User: The target is a B30.2/SPRY domain-containing protein from Euteleosteomorpha.

Target sequence: FDLCCALIKDRVDTVSDLTYYSCQLTLDPNTAGTLLSLSEGNRKVTCTDQVQPYPGHPDRFTNIVQVLCREGLTGRCYWEVEWSGGADIGVTYKGINRRGGGDDCCFGYNDKSWSLLSCSDNSYIAWHNNNPTTIDVPSSSSHRVGVYLDWSAGTLSFYRASSDTLTHLITFTSTFTEPLYPGFWVDYDSSVSL

Starting minibinder: MLDEEIREILEEIIKGKRANPHHVTQLILLILLENSLEEVREDFREVLERLKENLSAEDVEFFKEKFVEIFMKYENLSEEEARKILFG

All structures and binding changes here are computed predictions, not measurements.

What does glutamine in place of the binder's Lys66 do?

Expert: Lys66, on helix 4, forms a salt bridge with the target's Asp187. The mutant is a poorer predicted binder. Gln66 makes no lasting contact, probably because a shorter, neutral side chain cannot replace the charge pair. The starting design remains the running best.

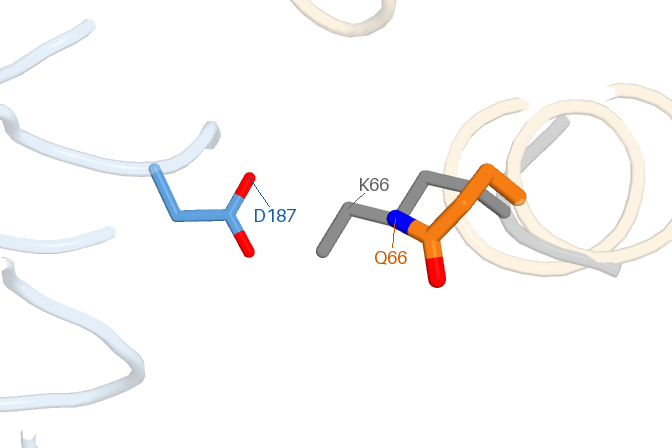
Glutamine in place of Lys66 near Asp187, with the old side chain gray, the new one orange and target residues blue. Throughout, dashed lines are the polar contacts of just the one model drawn; some don't hold up in repeat predictions, and the text doesn't count them.

User: What about leucine in place of Glu8, glutamate in place of Gln26, tyrosine in place of Leu29 and arginine in place of Lys73?

Expert: Glu8 grazes the target's Asn63, and Gln26 rests on Asn63 and Ile64. Leu29 lies against the target's Leu35 and Tyr188, and Lys73 also meets Tyr188. The combination is predicted to be severely damaging and is dropped. No reliable bound arrangement emerges, so no single mutation can be blamed.

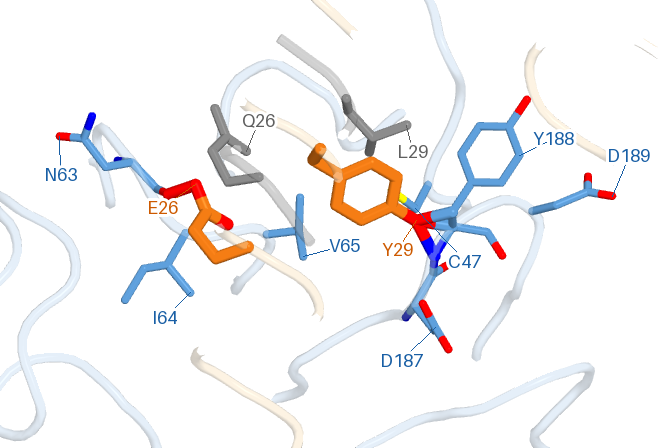
Tyrosine in place of Leu29 and glutamate in place of Gln26, with target residues including Asn63, Ile64 and Tyr188.

User: Next, tryptophan in place of Ile13, aspartate in place of both Asn20 and His23, and alanine in place of Leu29?

Expert: Ile13 brushes the target's Gly101, Asn20 hydrogen-bonds to its Asp103, and Leu29 covers its Leu35 and Tyr188. His23 hydrogen-bonds to the target backbone at Asn63, Gly101 and Gly102. This is a far poorer predicted binder, with no trustworthy placement, and is discarded. New negative charges near Asp103 may contribute, though nothing isolates them.

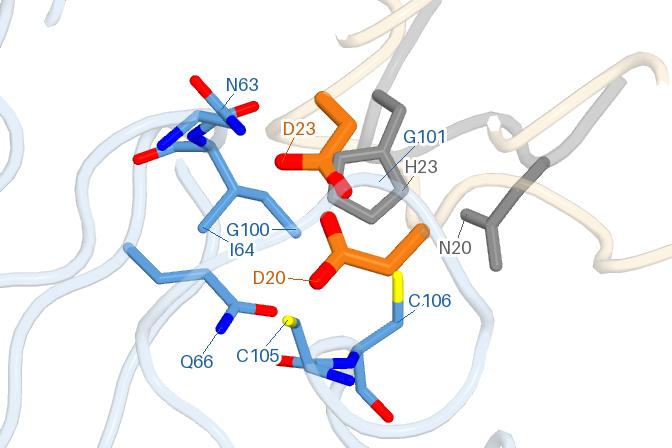
Aspartate in place of His23 and Asn20, overlaid on the earlier pose near the target's Asn63, Gly101 and Cys106.

User: And methionine in place of Glu12 with valine in place of Arg18?

Expert: Glu12, on helix 1, lies against the target's Gly100 and Gly101, while Arg18, in the following loop, hydrogen-bonds to its Asn130. The pair is predicted to be damaging and is not kept. Met12 still touches the glycine loop, but Val18 holds no contact. The lost arginine bond is a plausible cause.

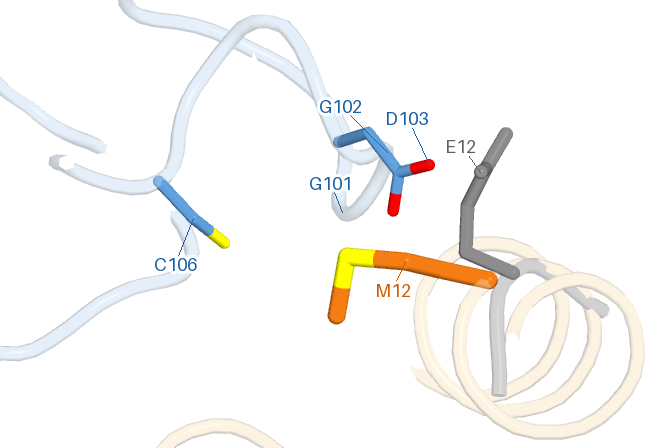
Methionine in place of Glu12 by the target's Gly101 and Gly102, with the old binder overlaid on the new pose.

User: How does tyrosine in place of Leu29 fare alone?

Expert: Leu29 sits on helix 2, against the target's Leu35 and Tyr188. Tyrosine makes a poorer predicted binder, so leucine stays. The ring keeps those partners and adds Cys47, but the binder's His22 loses the target's Ile64, and His23 loses its bond to Gly102. The extra bulk may disturb how the helix sits.

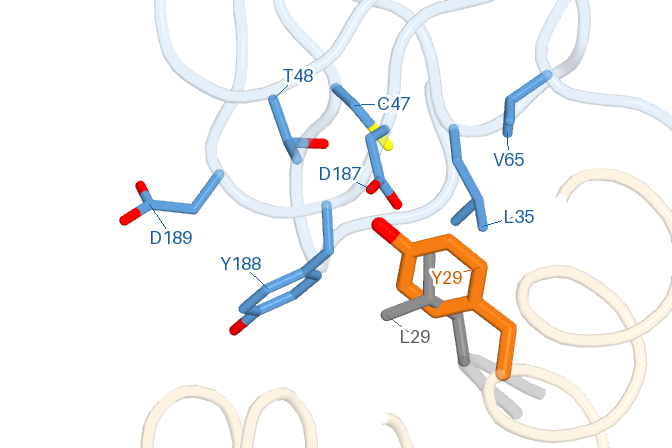
Tyrosine in place of Leu29, with the target's Leu35, Cys47 and Tyr188.

User: And glutamate in place of Leu29?

Expert: This replaces the same nonpolar contact with the target's Leu35 and Tyr188. It is predicted to be severely damaging, leaving no dependable pose, and is rejected. A carboxylate is probably costly to bury on this greasy patch, especially near the target's Asp187.

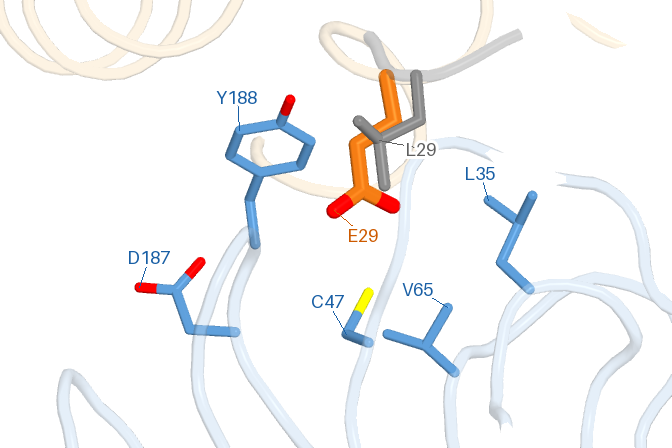
Glutamate in place of Leu29, with the target's Leu35, Asp187 and Tyr188.

User: What about tyrosine in place of Glu12 and glutamine in place of Asn20?

Expert: Glu12 touches the target's glycine loop. Asn20 bonds to the target's Asp103 and leans on Cys106 and Tyr109. The pair is predicted to be tolerated, without a gain, so the running best stands. Tyr12 additionally reaches Asn63, and Gln20 hydrogen-bonds to Asp103 and Tyr109. The longer amide seems able to do the same job.

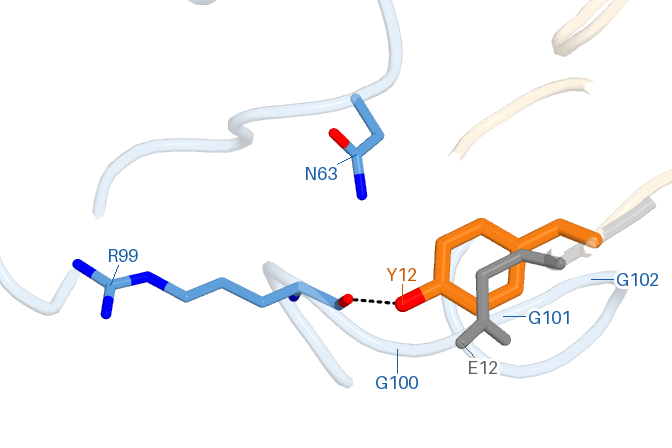
Tyrosine in place of Glu12, with the target's Asn63, Gly100 and Gly101.

User: Aspartate in place of Glu8 and serine in place of Glu12?

Expert: Glu8 skims the target's Asn63, and Glu12 rests on its Gly100 and Gly101. Predicted binding is about the same, and neither mutation is kept. Asp8 has no stable contact and Ser12 only brushes the glycines, suggesting that both glutamates contribute little.

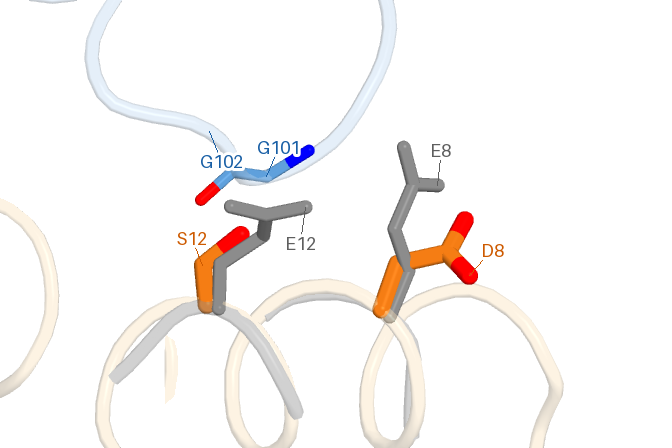
Serine in place of Glu12 and aspartate in place of Glu8 near the target's Gly101 and Gly102, with the old binder overlaid on the new pose.

User: And just asparagine in place of Glu12?

Expert: The contact at stake is again with the target's Gly100 and Gly101. The mutation is predicted to be neutral and is not adopted. Asn12 still meets Gly101. This tolerance points toward Arg18 as the source of the earlier loss, although Met12 is never tested alone.

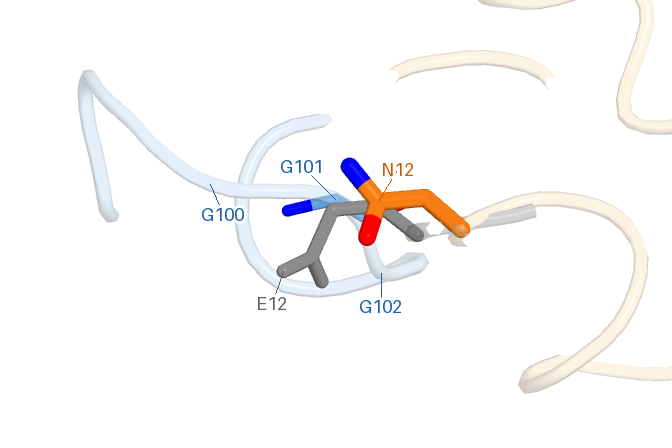
Asparagine in place of Glu12, with the target's Gly100, Gly101 and Gly102.

User: What about proline in place of Arg18, valine in place of His22, methionine in place of His23 and leucine in place of Ile70?

Expert: Arg18 bonds to the target's Asn130. His22 nestles among the target's Ile64, Cys106, Tyr109 and Trp185 and hydrogen-bonds to Asp88. His23 bonds to the target backbone, and Ile70 touches its Tyr188. The result is a much poorer predicted binder and is set aside. The binder shifts, and although Val22, Met23 and Leu70 still touch the target, the hydrogen bonds from positions 18, 22 and 23 vanish. Nonpolar contact apparently cannot replace them collectively.

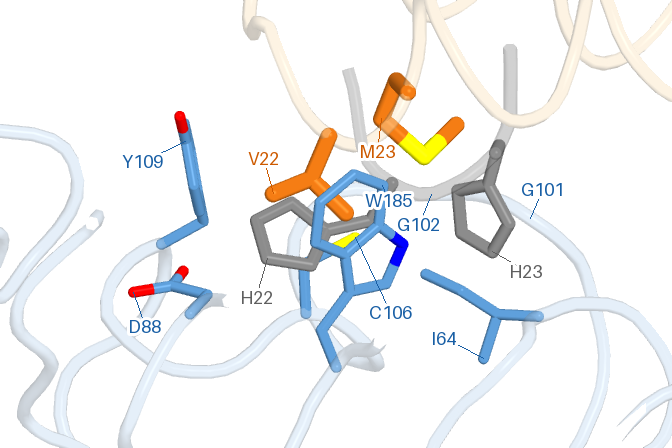
Valine in place of His22 and methionine in place of His23, with target residues including Asp88, Gly101 and Trp185.

User: Methionine in place of Ile9 and isoleucine in place of Val24?

Expert: Ile9, on helix 1, touches the target's Asn63, while Val24 has no regular target contact. The pair is predicted to be advantageous and becomes the running best. Met9 keeps Asn63, and Ile24 stays off the target. The binder's His22 gains a hydrogen bond to the target's Gln66 and contact with Phe107. Helix 2 may settle better, but neither mutation can be credited individually.

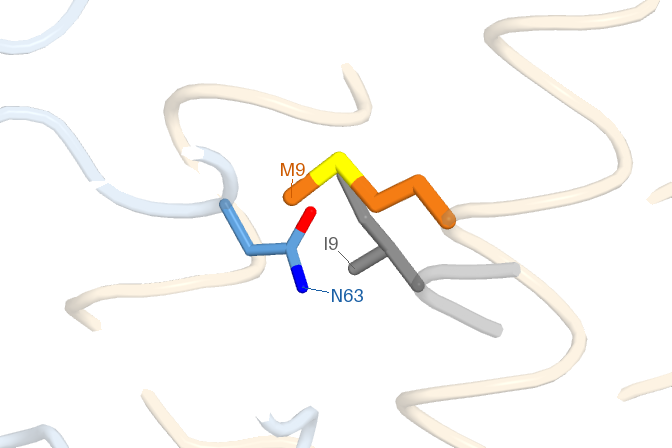
Methionine in place of Ile9, with the target's Asn63.

User: What does asparagine in place of Thr25 do?

Expert: In the running best, Thr25 rests on the target's Val65 and hydrogen-bonds to Asp187. Asparagine is predicted to be highly damaging, so threonine stays. Asn25 touches Trp185 but loses the Asp187 bond, and the binder's His22 loses its bond to the target's Gln66. Threonine's compact pairing of hydroxyl and methyl probably fits where an amide does not.

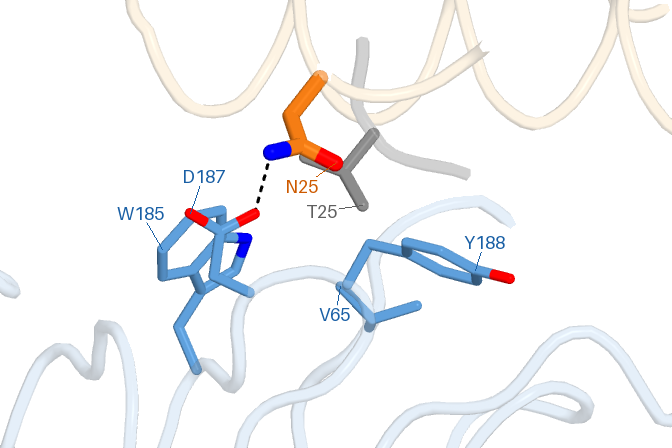
Asparagine in place of Thr25, with the target's Val65, Trp185 and Asp187.

User: And tyrosine in place of Gln26?

Expert: Gln26, on helix 2, lies against the target's Leu35, Asn63 and Ile64 and bonds to the backbone of Thr62 and Ile64. Tyrosine gives a better predicted binder, the new running best. It keeps those contacts apart from the Ile64 hydrogen bond, and the binder's Leu33 now reaches the target's Leu35. The ring may cover this partly nonpolar surface more fully, although His22 gives up some contacts.

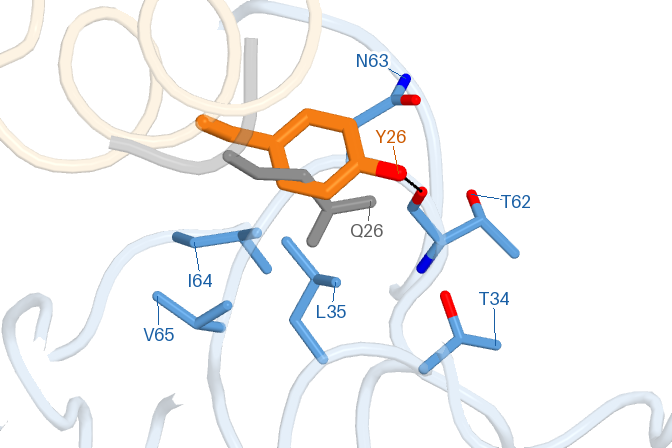
Tyrosine in place of Gln26, with the target's Leu35, Thr62, Asn63 and Ile64.

User: Next, methionine in place of Arg18 and isoleucine in place of Tyr26?

Expert: Arg18 now forms a salt bridge with the target's Asp103 besides bonding to Asn130, and Tyr26 bonds to the target's Thr62 backbone. This variant is a far poorer predicted binder and is dropped. It finds no credible pose. Neither new side chain can make those polar links, which may explain the loss.

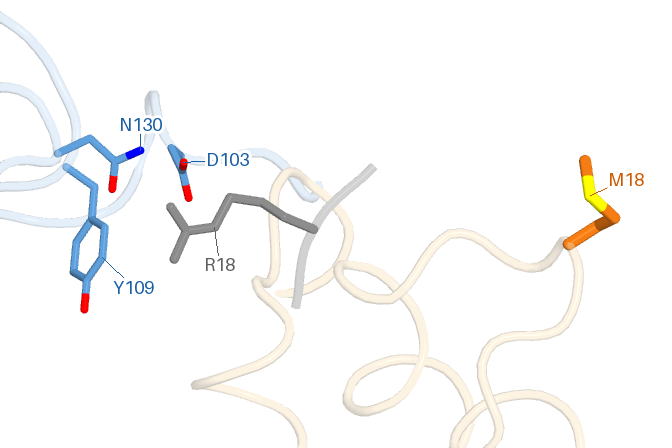
Methionine in place of Arg18, overlaid on the earlier pose with the target's Asp103, Tyr109 and Asn130.

User: What about serine in place of Asp3, glutamine in place of both His23 and Tyr26, and isoleucine in place of Leu51?

Expert: Asp3 and Leu51 make no sustained target contact. His23 now sits against the target's Asn63, Ile64, Gly101, Gly102 and Cys106 without hydrogen bonds, and Tyr26 spans its Leu35, Asn63 and Ile64. The set is predicted to be advantageous and becomes the running best. Gln23 bonds to the Gly101 backbone, the restored Gln26 touches Asn63, and Ser3 and Ile51 stay off the target. The binder's Met9 and Glu12 gain contact with the glycine loop. A closer fit there may help, but the mutations' individual shares are unknown.

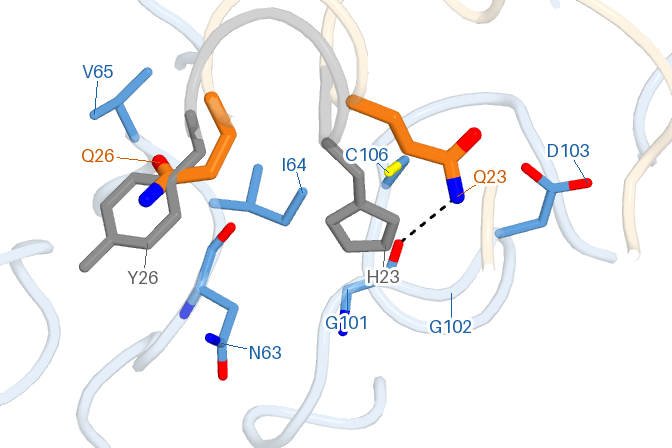
Glutamine in place of His23 and Tyr26, with target residues including Asn63, Ile64 and Gly101.

User: And asparagine in place of Met9 with methionine in place of Arg18?

Expert: Met9 rests on the target's Asn63 and Gly101, while Arg18 engages its Asp103, Tyr109 and Asn130. The pair makes a poorer predicted binder and is not kept. Asn9 only grazes Asn63, and Met18 hardly reaches Asn130. Lost packing and the missing salt bridge could both matter.

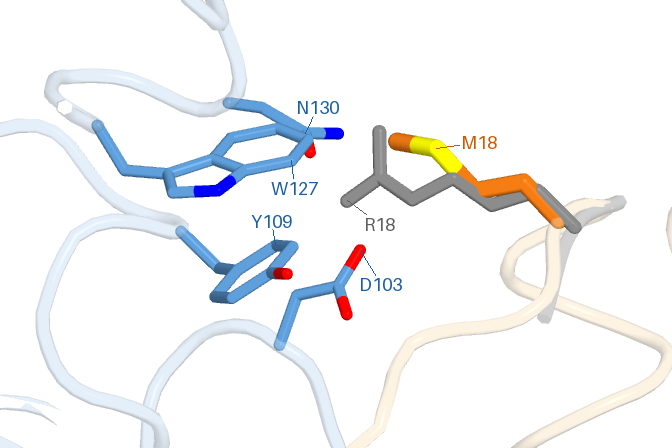
Methionine in place of Arg18, with the target's Asp103, Tyr109 and Asn130.

User: Which design is best overall, and what does this target want?

Expert: The best comes from the step that introduces Gln23, and it is a far better predicted binder than the start. It carries Ser3, Met9, Gln23, Ile24 and Ile51.

Final sequence: MLSEEIREMLEEIIKGKRANPHQITQLILLILLENSLEEVREDFREVLERIKENLSAEDVEFFKEKFVEIFMKYENLSEEEARKILFG

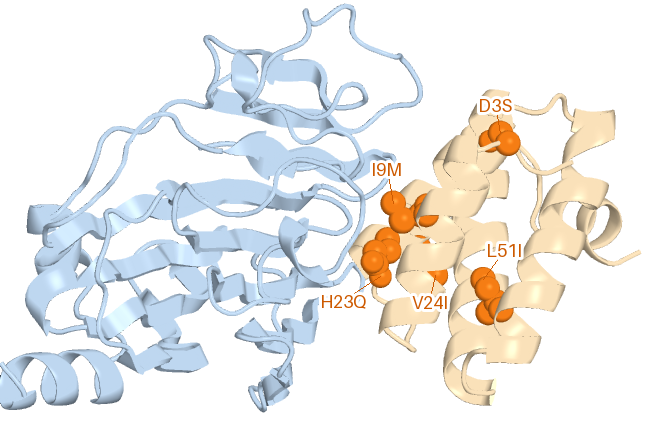
The final complex, with the target pale blue, the binder pale orange and side chains that differ from the start as orange spheres.

The predictions favor an interface centered on binder helix 2: histidine at 22 by the target's Asp88 and Trp185, a hydrogen-bond donor such as glutamine at 23 for the glycine loop, threonine at 25 for Asp187, and leucine at 29 for Leu35 and Tyr188. Binder position 26 accepts glutamine or tyrosine, position 20 accepts either amide, position 12 is permissive, and methionine suits position 9 alongside Ile24.

They also favor positive charges facing the target's aspartates: Lys66 for Asp187 and Arg18 for Asp103, though the evidence for Arg18, like that for His22, comes only from combined mutations. They disfavor charge or aromatic bulk at binder position 29, asparagine at 25, and trading the hydrogen-bonding side chains for nonpolar ones.